# Mutating a minibinder against the CUB domain of human seizure protein 6 homolog

The target is the CUB domain of human seizure protein 6 homolog.

Target sequence: CSGEITDSAGVVLSPNWPEPYGRGQDCIWGVHVEEDKRIMLDIRVLRIGPGDVLTFYDGDDLTARVLGQYSGPRSHFKLFTSMADVTIQFQSDPGTSVLGYQQGFVIHFFEV

Starting binder sequence: MSPAELAAAMRRMRARLKELRRNPDLRPSQRELAEAASVVIEADPRTPDGREHLELFREYRRRVEAQ

In silico complex, binder last:
């Protein structure tokens, strides 16, 4: 449930999407575009549990500035990076799940 | 996505999947996966068309994530 994506457009999906994701996930994705470009993130779906966390880092690793951090469901929104890279981390609580909130997420990305 | 746009996207997915099955070295692009995900978001899984979209999407994802 982790990887590096170098492309001008694409998608990052929760584990098992469109099926529910599992407990105890710790997934890390890197998205990389041309160095003179930036990334628009179009979060089409976000339906994760209140104890689960989706974090966007504005850069190529987990030490970068946090662009946004989200728990629970949220309607469609967009984020814009200041860097040519974004690091996306998804962590699901290993102990307890709340069914109906584990549908996951769909994050489209576009070089801008 | 309009019903016409959805139908067109579904036809493209079916054609591409046949190609992928014939040619194990071919992989769908990130853009193709993104389009397929958009189809699944719009699909009604209670219908036969919606269930077919889901099955096609699972194969797309499996191919993109292989290797």
């Amino acid at each position: 449930c982790s990887g590096e994506i170098t492309d001008s457009a694409g998608v990052v999906l929760s584990p098992n999407w469109p099926e529910p994701y599992g407990r105890g996930q710790d997934c890390i994705w890197g998205v990389h575009v041309e160095e003179d470009k930036r990334i628009m993130l179009d979060i089409r779906v976000l339906r994760i549990g209140p104890g689960d966390v989706l974090t966007f880092y504005d850069g190529d690793d987990l030490t970068a500035r946090v662009l946004g951090q989200y728990s629970g469901p949220r309607s469609h929104f967009k984020l814009f990076t200041s860097m040519a890279d974004v690091t996306i981390q998804f962590q699901s609580d290993p102990g307890t799940s709340v069914l109906g909130y584990q549908q996951g997420f769909v994050i489209h990305f576009f070089e801008v | 996505m309009s019903p016409a746009e959805l139908a067109a996207a579904m036809r493209r997915m079916r054609a591409r999947l046949k190609e992928l099955r014939r040619n194990p070295d071919l992989r769908p692009s990130q853009r193709e996966l993104a389009e397929a995900a958009s189809v699944v978001i719009e699909a009604d899984p209670r219908t036969p068309d919606g269930r077919e979209h889901l099955e096609l999407f699972r194969e797309y994802r499996r191919r993109v994530e292989a290797q």

All structures and binding changes here are computed predictions, unconfirmed by measurement.

## 1. D25R and P28L

Q: Binder loop residues D25 and P28 make no steady target contact. How does the D25R/P28L mutant stack up against the starting design?

A: Ahead of it in predicted binding, so both mutations are kept. Neither new residue engages the target, and binder E42 loses its salt bridge to target R44. The contacts do not explain the gain, and neither mutation can be credited alone.

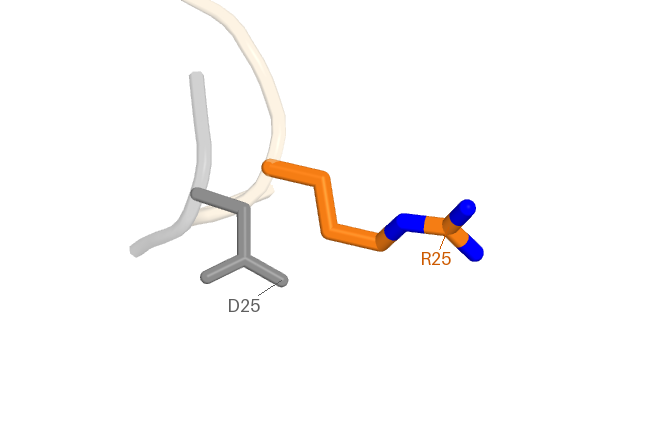
D25R, with the old side chain gray and the new one orange; target residues, blue in close-ups, are too distant to appear. These views use one predicted model apiece and draw its polar contacts as dashes; the text counts only contacts that most of the models share.

## 2. Q30S

Q: Q30, in binder helix 2, rests against target I5, D7 and G10 and hydrogen-bonds to the backbone of target V11. Is Q30S worth making?

A: Probably not; binding is predicted to fall, so Q30 stays. Serine preserves the hydrogen bond but loses the packing, which suggests that the bond alone is not enough.

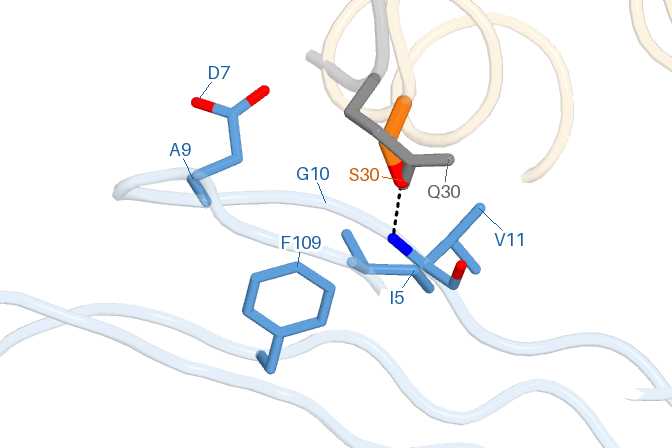
Q30S beside target I5, D7, G10 and V11.

## 3. A37M and S38Y

Q: In binder helix 2, A37 touches target W17 and S38 hydrogen-bonds to target R44. Do A37M and S38Y together improve or worsen binding?

A: They worsen predicted binding and are dropped. Methionine reaches target W17, V106 and H108, while tyrosine lies against target R44 and H108, hydrogen-bonding to the latter. Binder A34 loses target G10 and V11, so the added bulk may displace the helix.

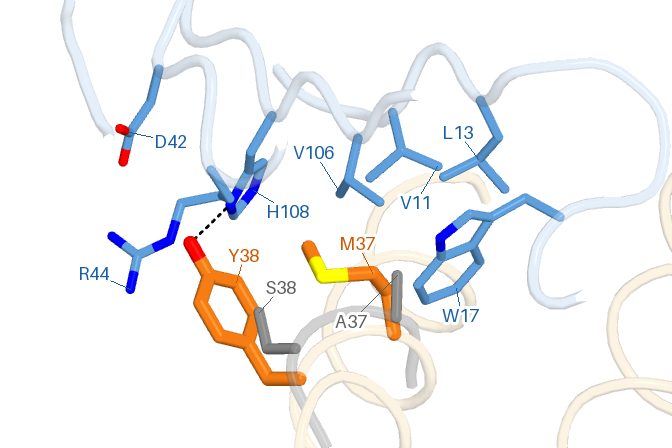
A37M and S38Y with target W17, R44, V106 and H108.

## 4. P45A

Q: Binder P45 sits in a loop without lasting target contact. Does binding get worse or better with P45A?

A: Better, the prediction says, and P45A is carried forward. Alanine also stays off the target, but binder E42 regains its salt bridge to target R44, while binder V40 loses target P18. Removing a rigid proline may let the neighboring helix settle differently.

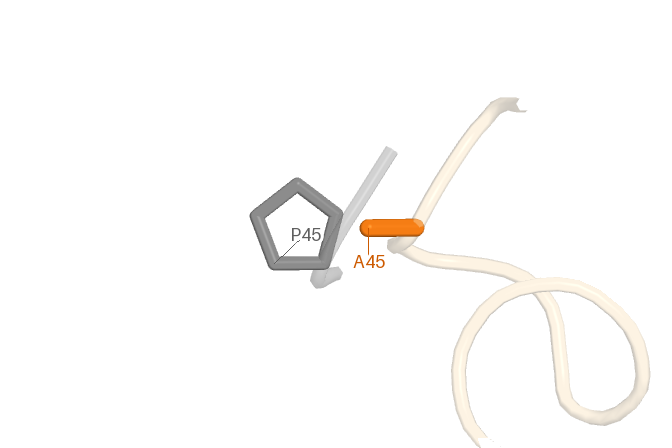
P45A, with no target residue close enough to show.

## 5. A34F

Q: Consider A34F in binder helix 2, where alanine nestles against target G10 and V11. Does it raise, lower or preserve binding?

A: It lowers predicted binding sharply, so A34 stays. The ring meets target G10, H108 and F110 but not V11, and binder S38 and E42 lose their bonds to target R44. This close approach probably needs a small side chain.

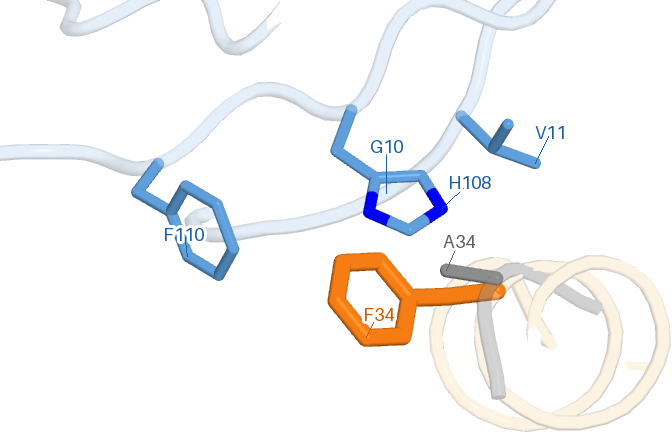
A34F among target G10, V11, H108 and F110.

## 6. L26Q

Q: Binder loop residue L26 has no stable target contact. How does L26Q compare with the best design so far?

A: It comes out ahead in predicted binding and is kept. Glutamine adds no contact, so the interface offers no explanation. A polar residue may simply suit this loop better.

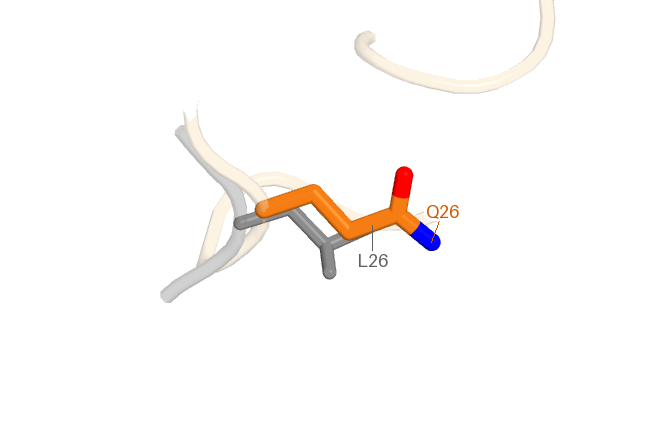
L26Q, with no target residue near enough to draw.

## 7. Q30I and A37F

Q: Binder Q30 contacts target I5, D7, G10 and V11, and binder A37 touches target W17. Is combining Q30I with A37F worthwhile?

A: Probably not; binding is predicted to fall steeply, and both are discarded. The mutant cannot be placed reliably on the target, so its contacts are unknown, and neither mutation can be blamed alone.

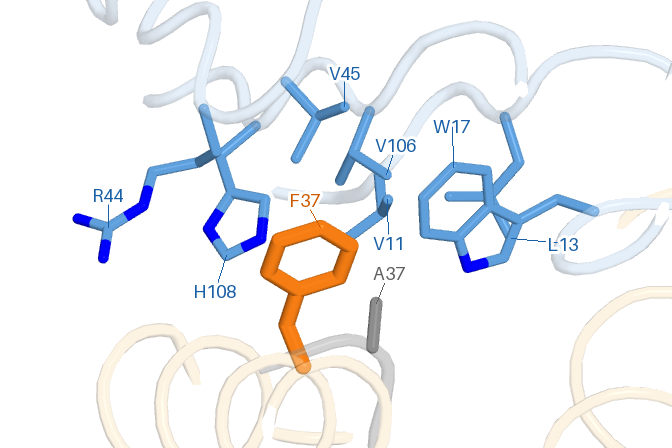
A37F with target V11, L13, W17, V106 and H108.

## 8. Q30T

Q: Binder Q30 lies along target I5, D7 and G10 and bonds to the target's V11 backbone. Does Q30T improve or worsen binding?

A: It worsens predicted binding greatly and is rejected. Threonine trades all those contacts for a hydrogen bond to target D7. It is probably too short to fill the site, and its branching near the backbone suits helices poorly.

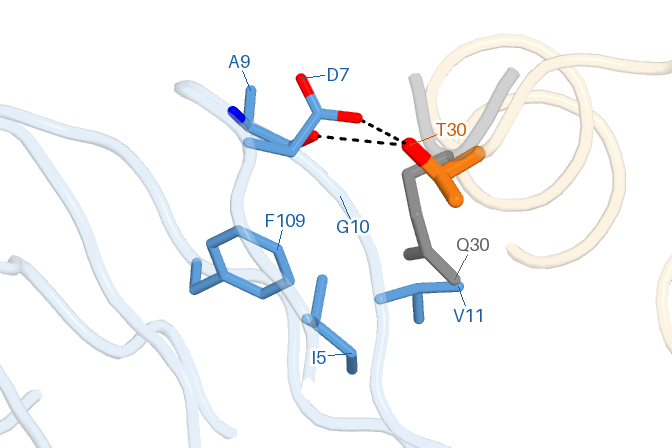
Q30T near target I5, D7, G10 and V11.

## 9. Q30F

Q: Q30F puts a ring where the binder's glutamine meets target I5, D7, G10 and V11. Does binding get worse or better?

A: Most likely neither; the prediction is about level, and Q30 stays. Phenylalanine retains only target I5. Elsewhere, binder R58 and E65 gain contacts while L54 and F57 lose some. Reaching target I5, which serine and threonine fail to do, may matter more than the backbone hydrogen bond.

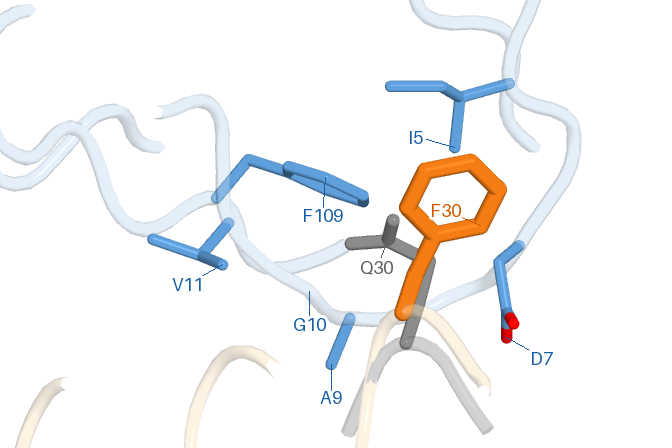
Q30F alongside target I5, D7, V11 and F109.

## 10. I41W

Q: Consider I41W in binder helix 2, where isoleucine fits among target W17, R44, V45 and V106. Does it raise, lower or preserve binding?

A: It lowers modelled binding by a wide margin, so I41 remains. Tryptophan still touches target W17 and V45 but loses R44 and V106. Its broad ring is probably too large for this mostly hydrophobic spot.

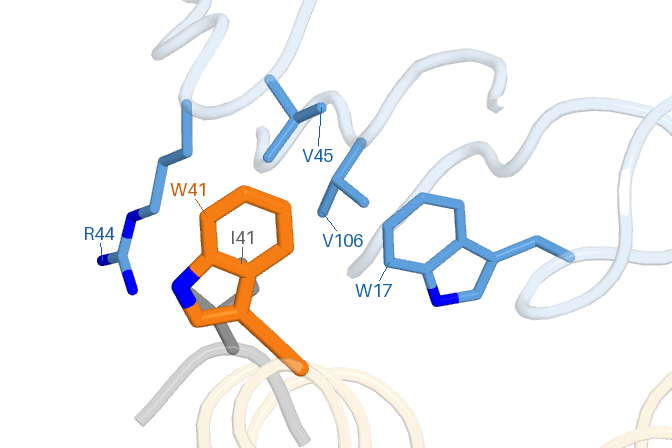
I41W among target W17, R44, V45 and V106.

## 11. R58M

Q: R58, in binder helix 3, forms a salt bridge with target E19. How does R58M stack up against the best design so far?

A: Behind it in predicted binding, so R58 stays. Methionine leans on target P18, but that nonpolar contact apparently cannot replace the charge pairing.

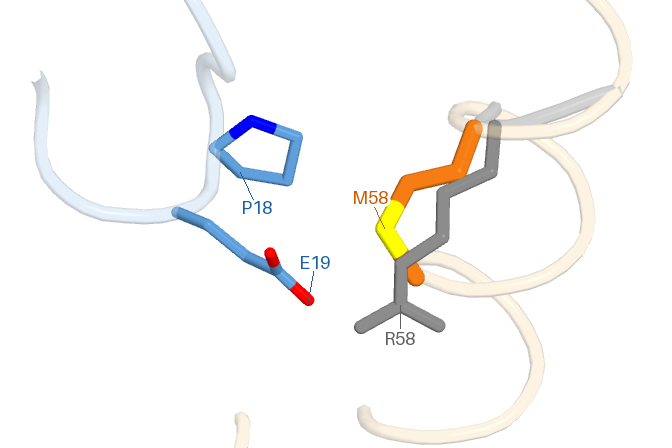
R58M beside target P18 and E19.

## 12. L33I

Q: L33, in binder helix 2, presses against target V11. Is L33I worth making?

A: Probably not; a large drop in binding is predicted, and L33 is retained. Isoleucine still touches target V11, so the contacts do not account for the loss. Moving the branch nearer the backbone may strain the helix or spoil a close fit.

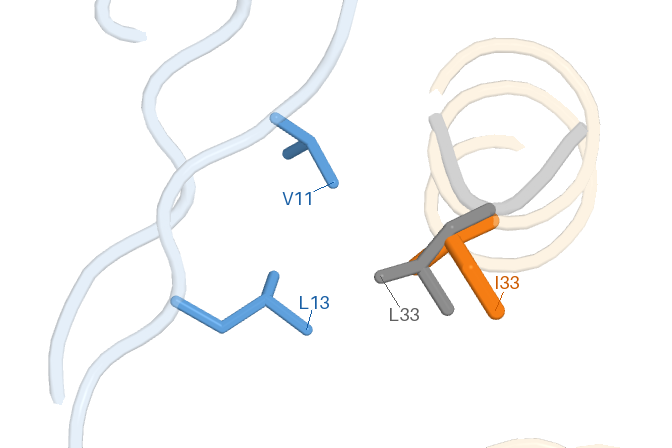
L33I next to target V11 and L13.

## 13. R61K

Q: R61, in binder helix 3, rests on target L13 and hydrogen-bonds to the target backbone at S14 and W17. Does R61K improve or worsen binding?

A: It worsens computed binding and is dropped. Lysine keeps only the bond to target W17. Positive charge alone seems insufficient, since arginine reaches farther and can donate hydrogen bonds across a wider span.

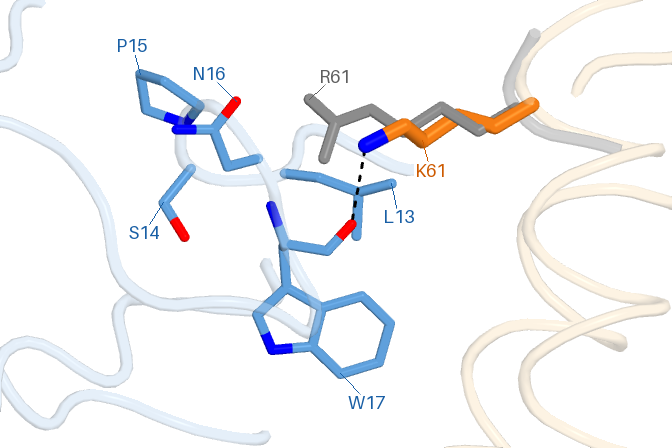
R61K with target L13, S14 and W17.

## 14. R31S

Q: R31, in binder helix 2, lies against target A9. Does binding get worse or better with R31S?

A: Most likely neither; little change is predicted, and R31 stays. Serine only grazes target A9 and G10, suggesting that the arginine's contact contributes little.

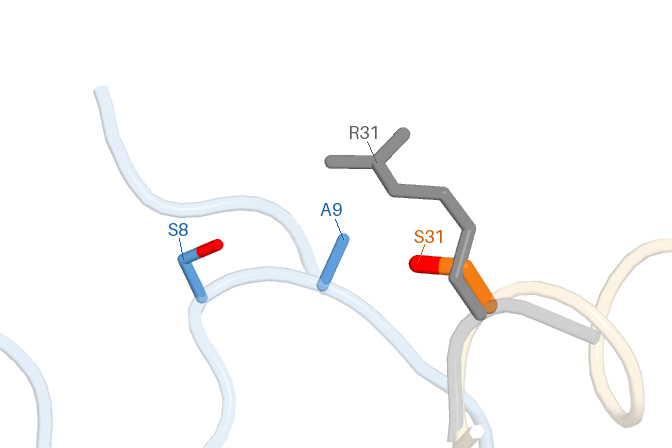
R31S near target S8 and A9.

## 15. H53F

Q: Consider H53F in binder helix 3, where histidine has no persistent target contact. Does it raise, lower or preserve binding?

A: It raises predicted binding and is adopted. Phenylalanine makes no steady contact either, but binder Q30 now reaches target F109 and binder R58 settles against target P18 and E19, while binder F57 loses target L13. The benefit may be indirect, through packing within the binder.

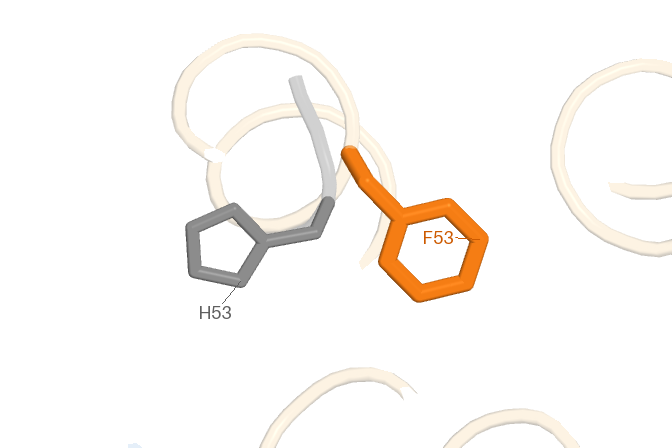
H53F, with no target residue close enough to appear.

## 16. R61L

Q: Binder R61 touches target L13 and bonds to the target backbone at S14 and W17. How does R61L compare with the best design so far?

A: It falls behind in predicted binding and is set aside. Leucine merely brushes target W17 and P18, and binder E65 loses a hydrogen bond to the target's N16 backbone. As with lysine, losing arginine's reach and hydrogen bonding is the likely cost.

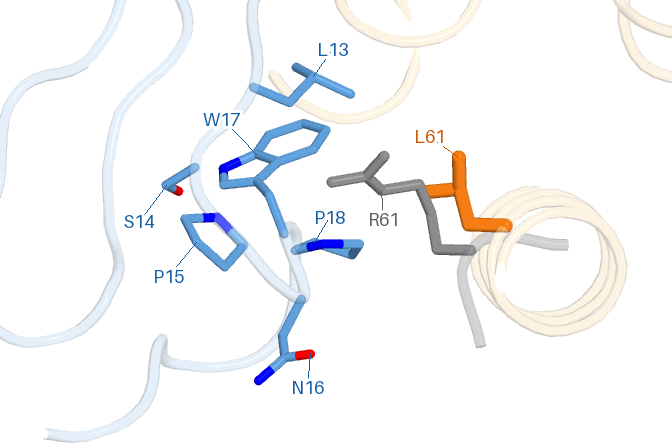
R61L with target L13, S14, W17 and P18.

## 17. A37L and V40F

Q: In binder helix 2, A37 touches target W17, and V40 touches target W17 and P18. Is pairing A37L with V40F worthwhile?

A: Probably not; predicted binding falls sharply, and neither is kept. Leucine adds target V11 and L13, and phenylalanine keeps valine's partners, but binder A34 loses target G10 and V11. As with A37M/S38Y, extra bulk may shift the helix, though neither mutation is tested alone.

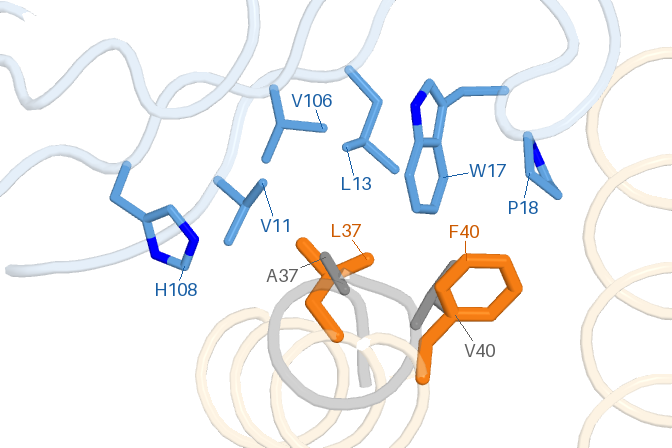
A37L and V40F with target V11, L13, W17 and P18.

## What this target wants from a binder

The best design overall carries D25R, L26Q, P28L, P45A and H53F and is predicted to bind far better than the start, with a confidently modelled interface.

Final binder sequence: MSPAELAAAMRRMRARLKELRRNPRQRLSQRELAEAASVVIEADARTPDGREFLELFREYRRRVEAQ

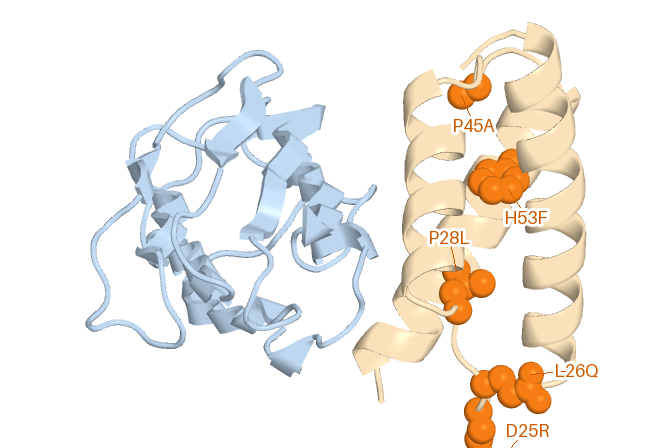
The final complex, with the target pale blue, the binder pale orange and side chains that differ from the start as orange spheres.

The predictions favor a closely seated helix 2. Binder position 30 needs enough reach to meet target I5, which glutamine and phenylalanine both provide. Leucine suits position 33, against target V11 and L13, and isoleucine suits position 41, among target W17, R44, V45 and V106. Small alanines at 34 and 37 appear to let the helix lie close, while binder S38 and E42 offer polar partners to target R44.

On helix 3, the predictions favor arginine at 58 to pair with target E19, and at 61 to bond with the target backbone at S14 and W17. The binder's hydrophobic V40, L54 and F57 cover the patch formed by target W17 and P18.

They disfavor short side chains at 30, isoleucine at 33, large rings at 34 or 41, and replacing the arginine at 58 or 61. Bulk at 37 is also suspect, although it is only tried alongside other mutations. Every predicted gain comes from positions without steady target contact, which favors preserving the binding face and refining the loops and helix positions around it.